User: The target is the RhuM protein from Bacteroidales.

Target sequence: MKRGIIIIENKTVSVTGNEVWMTATEIAGLFHAGVPAVNAAIKAVRKSDVLNDYEVCRYMRLENGLHADVYALEIIIPIAFRLNTYCTHVFRRWWKTEKYGRKL

Starting binder: SVEEQLEELVEDGDKFLEIAETDPEEAVEGLGGLAAIMRELARANPDDPEVQRQARRLLRAYRRVRRRARENQ

A model of the two together, with the target as the first chain:
Amino acid sequence: MKRGIIIIENKTVSVTGNEVWMTATEIAGLFHAGVPAVNAAIKAVRKSDVLNDYEVCRYMRLENGLHADVYALEIIIPIAFRLNTYCTHVFRRWWKTEKYGRKL
Amino acid sequence: SVEEQLEELVEDGDKFLEIAETDPEEAVEGLGGLAAIMRELARANPDDPEVQRQARRLLRAYRRVRRRARENQ
């Protein structure tokens, strides 16, 4: 089963694979933000004590054979609201309107 | 404004609650993200009773939907 990766190209958001599990580096690339800013945002979201860490954080073997911490969409969503880049604005609109809007 | 942000979060929360019966894992995912955002809004606005009330309501709803989804796995 392939972990899901969110990609923004121009104004289009797409998800590869299945369940979203992204490294801090991949999230930084997604939002065009620095890795330190993403790591700080992850720490802040986890401190909110709303999410169960074991459900939204994993230590996973990646496709390149190395292991890394990966984060679920429940963490990525609030990161997009903490950071202010072109890509976080694209992501926020997609999440609210396109990913879940059809199901209503 | 805080009022506009709160209204939007409440509206989005209600939408995810509607799909919880048919798509529980997507509902958990969406509600989890919203609950984290609402917690931040509540912490930034400790003296706003409506923000506090809605934050508690959303968090309880998220935990309930999450628990039900877990019981079916």
């Amino acid at each position: 089963m392939k972990r899901g990766i969110i990609i923004i190209e121009n104004k289009t958001v797409s998800v590869t694979g299945n369940e979203v599990w992204m490294t801090a580096t991949e999230i930084a690339g997604l939002f065009h933000a620095g890795v330190p800013a993403v790591n700080a945002a992850i720490k802040a979201v986890r401190k909110s004590d709303v999410l169960n860490d074991y459900e939204v954080c994993r230590y996973m073997r990646l496709e390149n054979g190395l292991h890394a911490d990966v984060y679920a969409l429940e963490i990525i969503i609030p990161i997009a609201f903490r950071l202010n880049t072109y890509c976080t604005h694209v992501f926020r609109r997609w999440w609210k309107t396109e990913k879940y809007g059809r199901k209503l | 404004s805080v009022e506009e942000q709160l209204e939007e979060l409440v509206e989005d929360g209600d939408k995810f609650l509607e799909i919880a019966e048919t798509d529980p894992e997507e509902a958990v995912e969406g509600l989890g993200g919203l609950a984290a955002i609402m917690r931040e809004l509540a912490r930034a606005n400790p003296d706003d009773p409506e923000v506090q009330r809605q934050a508690r309501r959303l968090l309880r709803a998220y935990r309930r939907v999450r628990r039900r989804a877990r019981e079916n796995q």

Advisor: Every structure and outcome here is a computed prediction of binding, with no laboratory measurement behind it.

User: The first trial swaps the binder's glutamate 29 to aspartate and leucine 34 to phenylalanine. What happens?

Advisor: Glu29 lies against the target's Leu73 and Glu74 and pairs with its Lys99, while Leu34 rests on target Trp95. The variant comes out far behind in the prediction, with no reliable placement on the target. Crowding by the ring is one possibility, but either swap could be responsible.

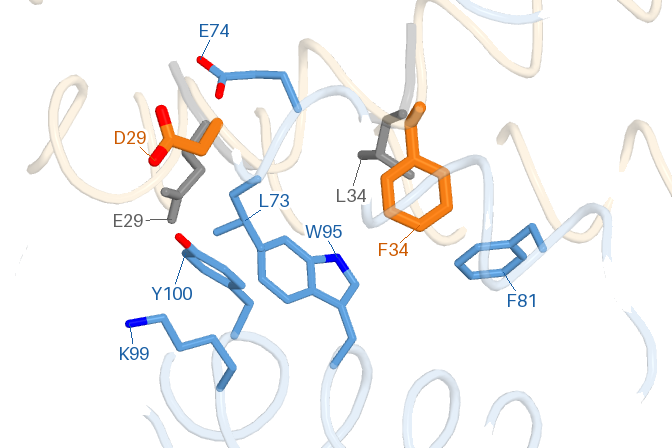
Glutamate 29 to aspartate and leucine 34 to phenylalanine near target Glu74, Trp95 and Lys99, with old side chains gray, new ones orange and target residues blue. The close-ups each come from a single predicted structure, whose polar contacts are dashed; the text counts only contacts that most of the models share.

User: What about aspartate 12 to leucine with glutamate 29 to arginine?

Advisor: Asp12 forms a salt bridge with target Lys96, and Glu29 sits near the like charge of target Glu74. This pair comes out ahead in the prediction and becomes the working design. Leu12 packs against Lys96, and Arg29 pairs with target Glu19 and Glu74. Turning repulsion into attraction may help, as may the added nonpolar contact.

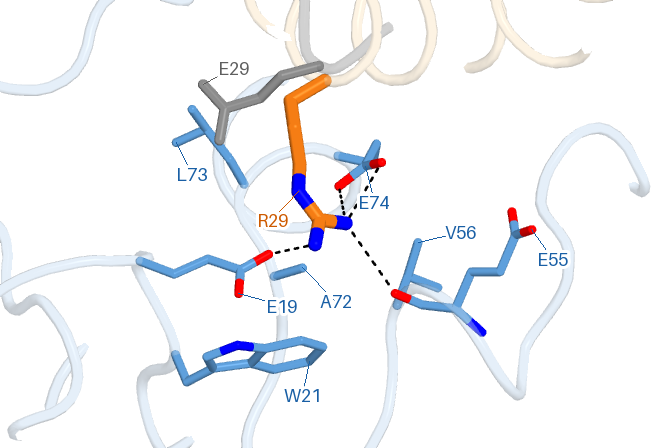
Glutamate 29 to arginine, with target Glu19, Glu55, Leu73 and Glu74.

User: And isoleucine 37 to methionine with glutamate 40 to arginine?

Advisor: Ile37 covers the target's Pro78 and Phe81, and Glu40 pairs with its Arg82. The prediction is about level, so the working design stays. Met37 also reaches target Trp95, while Arg40 lies against Arg82, positive beside positive. A gain and a cost may cancel, or neither may matter much.

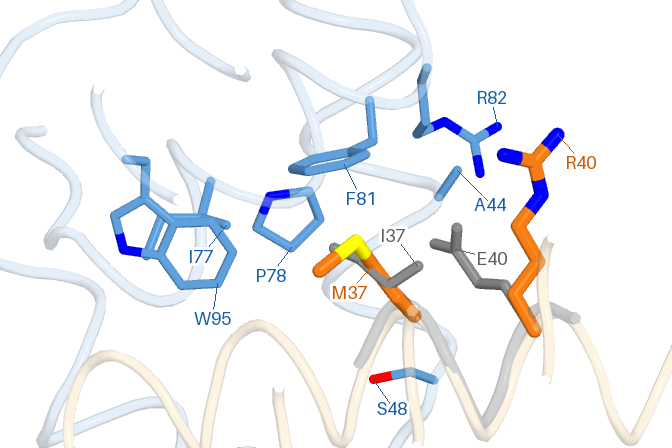
Isoleucine 37 to methionine and glutamate 40 to arginine, with target Pro78, Phe81, Arg82 and Trp95.

User: How does leucine 9 to isoleucine with glutamate 40 to leucine fare?

Advisor: Leu9 has no lasting target contact, and Glu40 has its salt bridge to target Arg82. The variant comes out ahead, and both swaps join the working design. Ile9 meets the target's Phe81, and Leu40 settles on its Ala44, Val45 and Ser48. Together, these nonpolar contacts seem to be worth more than the lost charge pair.

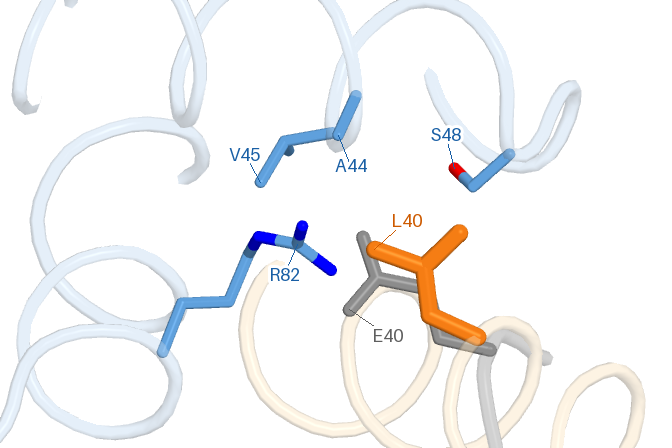
Glutamate 40 to leucine, with target Ala44, Val45, Ser48 and Arg82.

User: Next come glutamate 8 to leucine, alanine 35 to phenylalanine and arginine 43 to threonine.

Advisor: On the target, Glu8 touches Phe81 and pairs with Arg92 and Lys96. Ala35 grazes Val50, and Arg43 pairs with Asp49 and hydrogen-bonds to the backbone of Lys47 and Ser48. The prediction puts this variant far behind, without a trustworthy bound arrangement. Losing polar anchors in both helices could explain it, as could the new ring's bulk.

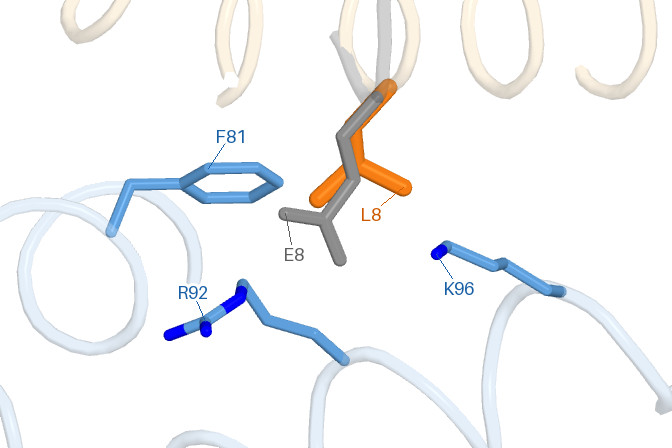
Glutamate 8 to leucine, overlaid on the working design's pose, with target Phe81, Arg92 and Lys96.

User: What of proline 24 to leucine, isoleucine 37 to alanine and arginine 39 to tyrosine?

Advisor: Pro24 has no steady target partner. Ile37 touches the target's Pro78, Phe81 and Arg82, and Arg39 lies on its Ser48 and Val50, hydrogen-bonding to the Ser48 backbone. These swaps come out ahead and are carried forward.

Leu24 still has no partner, Ala37 keeps Pro78 and Phe81, and Tyr39 keeps Ser48 and Val50. Binder Leu34 and Ala36 gain contact with target Trp95 and Pro78 respectively, though Arg29 loses its salt bridges. The smaller residue at 37 may let the helix sit more snugly, but no swap is tested alone.

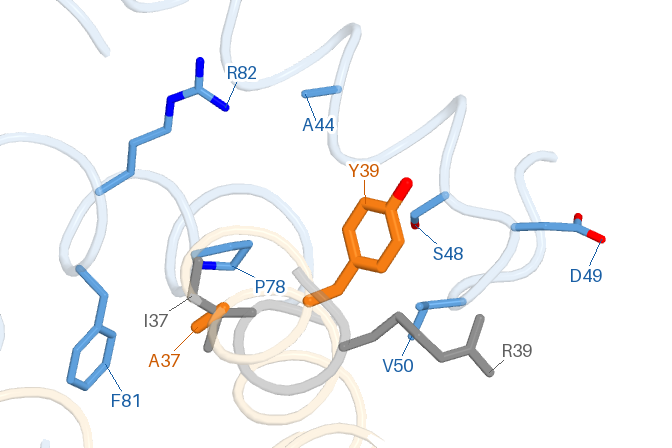
Arginine 39 to tyrosine and isoleucine 37 to alanine, with target Ser48, Val50, Pro78 and Phe81.

User: Suppose we swap leucine 12 to alanine, lysine 15 to phenylalanine and tyrosine 39 to isoleucine.

Advisor: Their target partners are Trp95 and Lys96 for Leu12, Leu104 for Lys15, and Ser48 and Val50 for Tyr39. The result falls behind in the prediction. Phe15 moves to target Lys99 and Tyr100, and Ile39 keeps the same partners, but Ala12 loses its hold. That lost packing is a plausible cause.

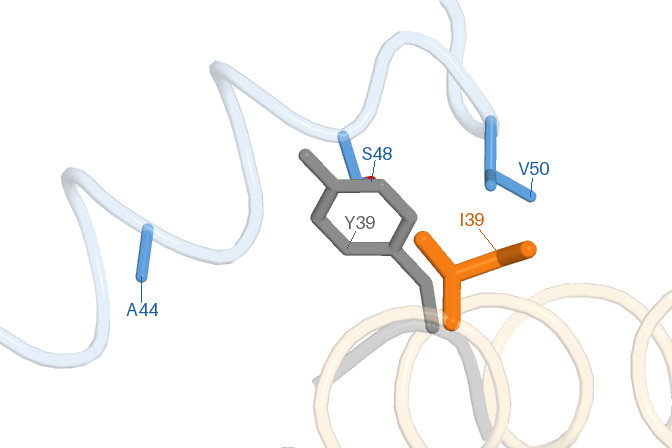
Tyrosine 39 to isoleucine, with target Ala44, Ser48 and Val50.

User: And glycine 13 to alanine, phenylalanine 16 to histidine and alanine 55 to serine?

Advisor: Of these, only Phe16 steadily touches the target, at Trp95 and Tyr100. The variant comes out about even and is not kept. His16 holds Trp95 but lets go of Tyr100, while Ala13 and Ser55 stay out of contact. A smaller, more polar ring appears tolerable here.

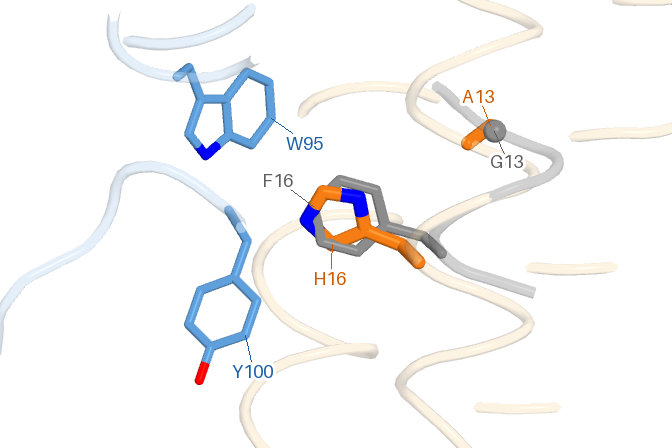
Phenylalanine 16 to histidine and glycine 13 to alanine, with target Trp95 and Tyr100.

User: What about phenylalanine 16 to tyrosine with leucine 34 to histidine?

Advisor: Both residues rest on target Trp95, with Phe16 also on Tyr100 and Leu34 on Phe81. This pair comes out behind. Tyr16 adds a hydrogen bond to Trp95 and His34 adds contact with target Ile77, while binder Glu8 loses its salt bridge to Lys96. Burying a polar ring in this greasy patch may cost more than the new contacts return.

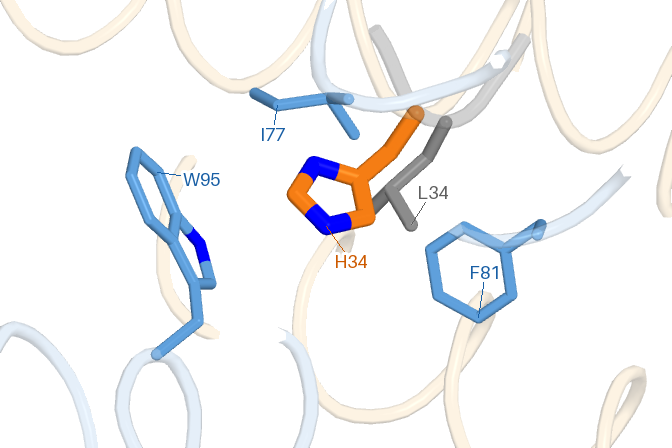
Leucine 34 to histidine, with target Ile77, Phe81 and Trp95.

User: How about leucine 12 to glutamine, alanine 36 to methionine and leucine 40 to tryptophan?

Advisor: On the target, Leu12 touches Trp95 and Lys96, Ala36 touches Leu51 and Pro78, and Leu40 touches Ala44, Val45 and Arg82. The prediction places the variant behind the working design. Gln12 loses Trp95, while Met36 and Trp40 spread over more of the target, both reaching Val45 and Pro78. They may crowd that patch, or the polar residue at 12 may be the cost.

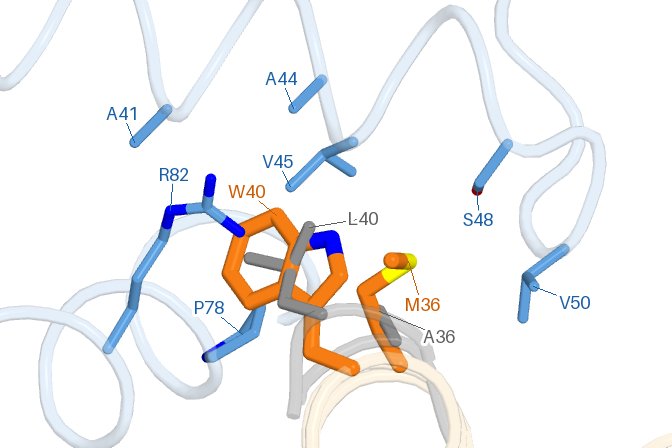
Leucine 40 to tryptophan and alanine 36 to methionine, with target Ala44, Val45, Val50 and Pro78.

User: Now take leucine 12 to methionine, lysine 15 to phenylalanine and glycine 33 to alanine.

Advisor: Leu12 sits on target Trp95 and Lys96, Lys15 sits on Leu104, and Gly33 skims Glu74, Ile77 and Pro78. The prediction hardly changes, so nothing is adopted. Met12 keeps its partners and adds target Tyr100, Phe15 meets Lys99 and Tyr100, and Ala33 meets Glu74 and Ile77. Phe15 also appeared alongside Ala12, which strengthens the suspicion that position 12 needs a sizable nonpolar side chain.

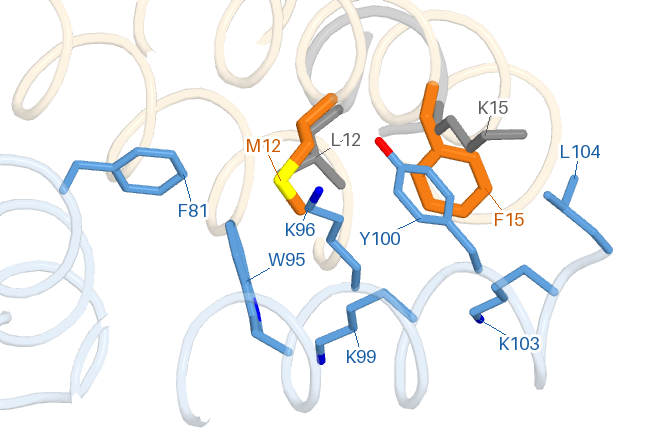
Leucine 12 to methionine and lysine 15 to phenylalanine, with target Trp95, Lys96, Lys99 and Tyr100.

User: What happens with arginine 29 to leucine and arginine 70 to threonine?

Advisor: Arg29 now simply leans on target Glu74, and Arg70 pairs with target Glu55. The variant comes out level, leaving the working design as it is. Leu29 packs against target Leu73 and Glu74, and Thr70 loses contact. Neither positive charge seems essential, so the earlier swap at 29 may have mattered more for removing an acid.

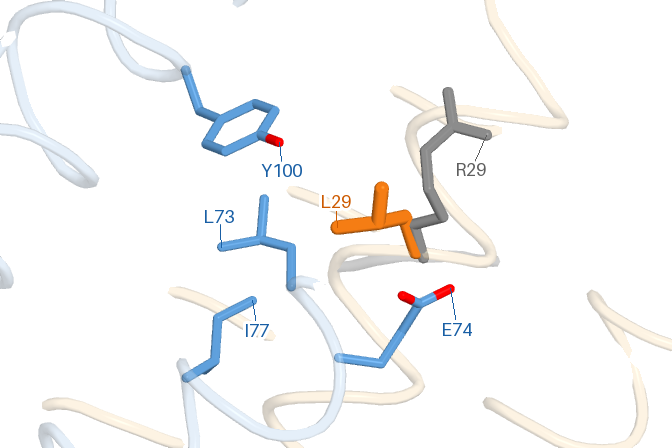
Arginine 29 to leucine, with target Leu73, Glu74 and Ile77.

User: And glutamate 8 to tyrosine, alanine 37 to aspartate and leucine 59 to isoleucine?

Advisor: Glu8 pairs with the target's Arg92 and Lys96, Ala37 lies on its Pro78 and Phe81, and Leu59 on its Val50. This set lands far behind in the prediction, and no dependable pose emerges. Aspartate would press a charge onto a nonpolar surface, and Glu8's salt bridges are again removed. Either could be damaging.

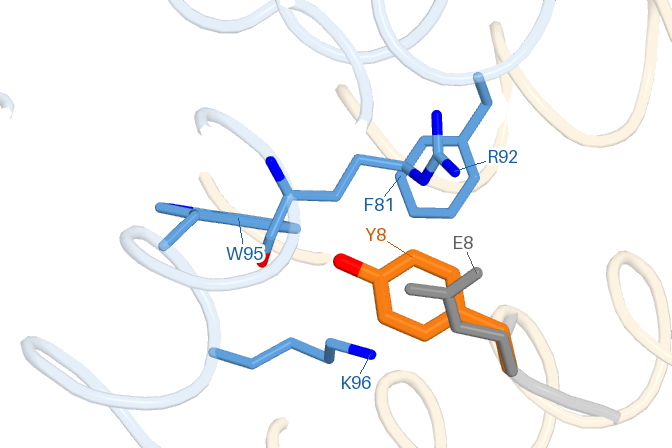
Glutamate 8 to tyrosine, overlaid on the working design's pose, with target Phe81, Arg92 and Lys96.

User: What about alanine 36 to leucine with leucine 40 to alanine?

Advisor: Ala36 fits against target Leu51 and Pro78, and Leu40 covers Ala44, Val45 and Arg82. The exchange comes out far behind. Leu36 adds target Val45 and Val50, but Ala40 only brushes Arg82, and binder Leu34 loses Trp95. Bulk at 36 apparently cannot replace packing at 40, and may itself displace the helix.

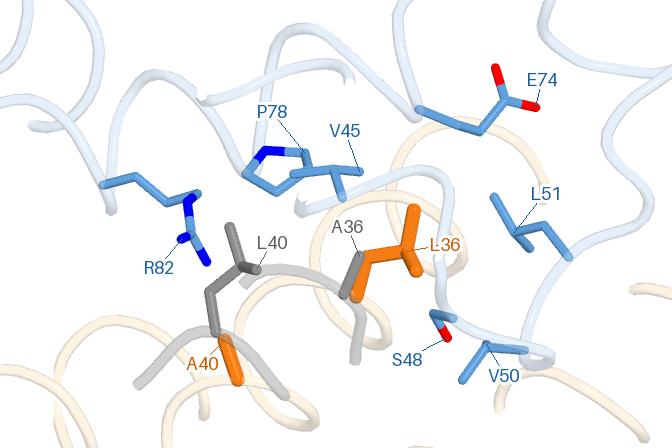
Alanine 36 to leucine and leucine 40 to alanine, with target Val45, Val50, Leu51, Pro78 and Arg82.

User: Consider glycine 30 to methionine, tyrosine 39 to leucine and leucine 40 to tryptophan.

Advisor: Gly30 just grazes target Trp95, Tyr39 lies on Ser48 and Val50, and Leu40 on Ala44, Val45 and Arg82. In the prediction, this variant trails by a wide margin. Met30 reaches target Leu73, Ile77, Trp95 and Tyr100, and Leu39 keeps its partners, but Trp40 retains only Arg82. The large side chains may prop the helix away from its seat.

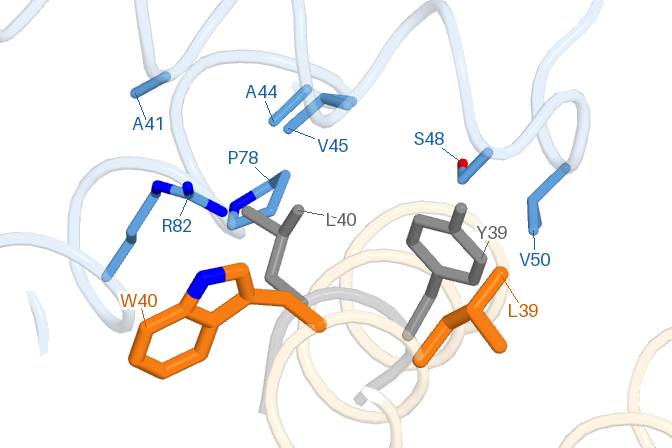
Leucine 40 to tryptophan and tyrosine 39 to leucine, with target Ala44, Val45, Ser48, Val50 and Arg82.

User: How do glutamine 5 to histidine, glutamate 18 to isoleucine and leucine 59 to phenylalanine do?

Advisor: Gln5 and Glu18 lightly touch target Phe81 and Leu104 respectively, and Leu59 packs against Val50. The combination comes out behind. His5 rests on Phe81 and hydrogen-bonds to its backbone, but Ile18 and Phe59 have no steady partners. Losing the contact with Val50 may outweigh that gain.

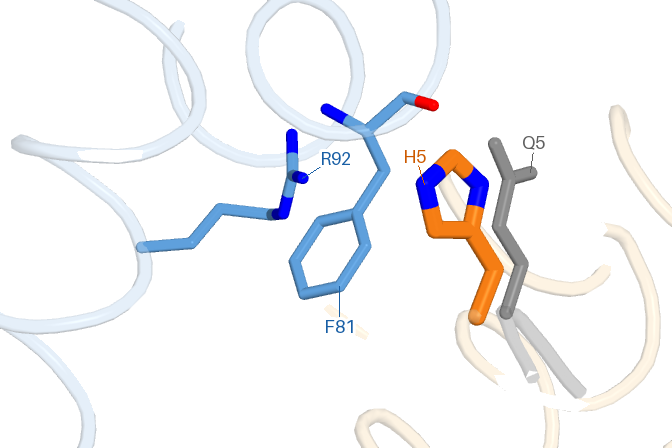
Glutamine 5 to histidine, with target Phe81 and Arg92.

User: And lysine 15 to isoleucine with tyrosine 62 to histidine?

Advisor: Lys15 touches the target's Leu104, and Tyr62 its Val50. The prediction shows no real difference, and the working design stands. Ile15 packs against target Lys99 and Tyr100, while His62 nearly leaves Val50 and binder Tyr39 loses it too. A gain at one patch may offset a loss at the other.

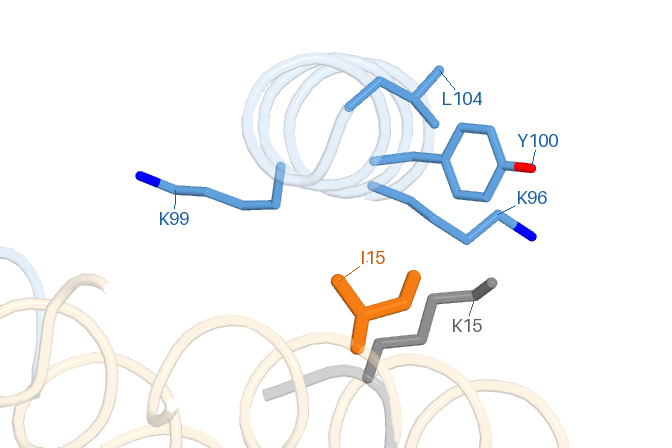
Lysine 15 to isoleucine, with target Lys99, Tyr100 and Leu104.

User: What about lysine 15 to isoleucine, phenylalanine 16 to histidine and tyrosine 39 to glutamine?

Advisor: Lys15 rests on target Leu104, Phe16 on Trp95 and Tyr100, and Tyr39 on Ser48 and Val50. This variant comes out ahead in the prediction and becomes the working design. Ile15 packs against target Lys99, Tyr100 and Lys103, His16 against Trp95 and Lys99, and Gln39 against Val50. Binder Glu11 gains a hydrogen bond to Tyr100, and Glu18 a salt bridge to Lys103.

Removing a positive charge beside these target lysines may help. Still, Ile15 and His16 each appeared in level trials, so the gain could depend on the combination or on Gln39.

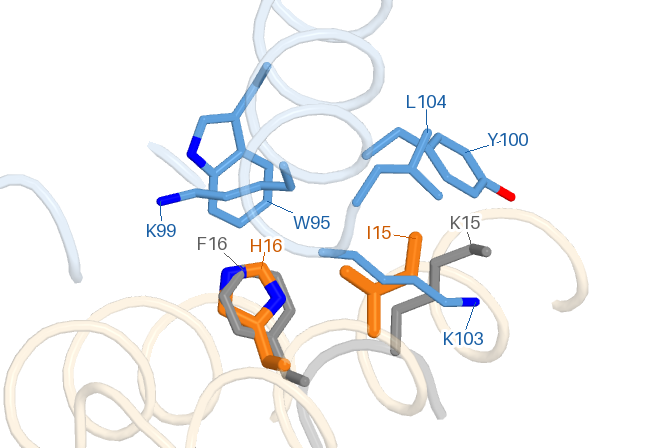
Lysine 15 to isoleucine and phenylalanine 16 to histidine, with target Trp95, Lys99, Tyr100 and Lys103.

User: And leucine 34 to alanine with leucine 40 to phenylalanine?

Advisor: Leu34 lies on the target's Phe81 and Trp95, and Leu40 on its Ala44 and Val45. The pair comes out far behind. Phe40 adds target Pro78 and Arg82, but Ala34 loses both aromatic partners and only skims Ile77. That probably leaves a gap in the nonpolar core of the interface, though the ring at 40 may also fit poorly.

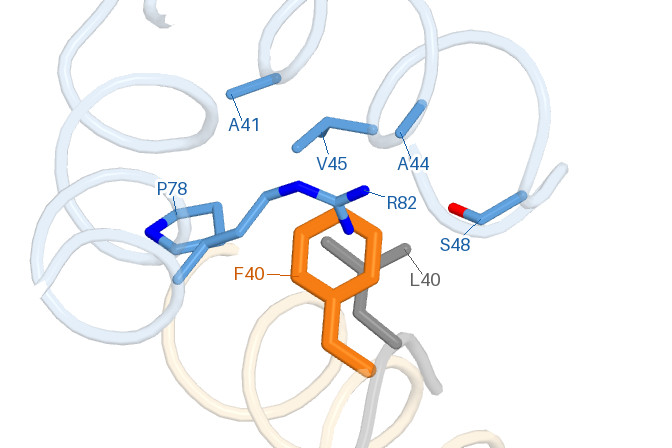
Leucine 40 to phenylalanine, with target Ala44, Val45, Pro78 and Arg82.

User: Which design is best overall?

Advisor: It is the working design carrying Ile9, Leu12, Ile15, His16, Leu24, Arg29, Ala37, Gln39 and Leu40. It comes out far ahead of the start in the prediction, with a confidently modelled interface.

Final binder: SVEEQLEEIVELGDIHLEIAETDLEEAVRGLGGLAAAMQLLARANPDDPEVQRQARRLLRAYRRVRRRARENQ

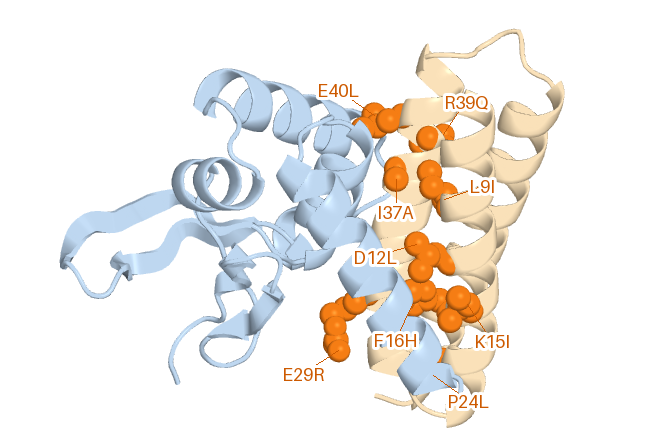
The whole final complex, with the target pale blue, the binder pale orange and side chains that differ from the start as orange spheres.

User: What does this target want from a binder?

Advisor: The predictions favor nonpolar side chains of well-matched size, bordered by acids, although every trial combines swaps and so each preference is an inference.

Around target Phe81 and Trp95, they favor the binder's Ile9, Leu34, leucine or methionine at 12, and histidine or phenylalanine at 16. Ile15 suits the target's Lys99, Tyr100 and Lys103. Small alanines at 36 and 37 suit target Pro78, Leu40 covers Ala44 and Val45, and binder Gln39, Leu59 and Tyr62 gather around Val50. At the border, binder Glu8, Glu11, Glu18, Asp23 and Glu26 pair with target Arg92, Lys96, Lys103, Arg102 and Lys99 respectively.

The predictions argue against replacing Glu8 or Leu34, putting an acid at 29 or 37, enlarging 30 or 36, or making 12 small or polar. At 40, they favor leucine over both alanine and large rings.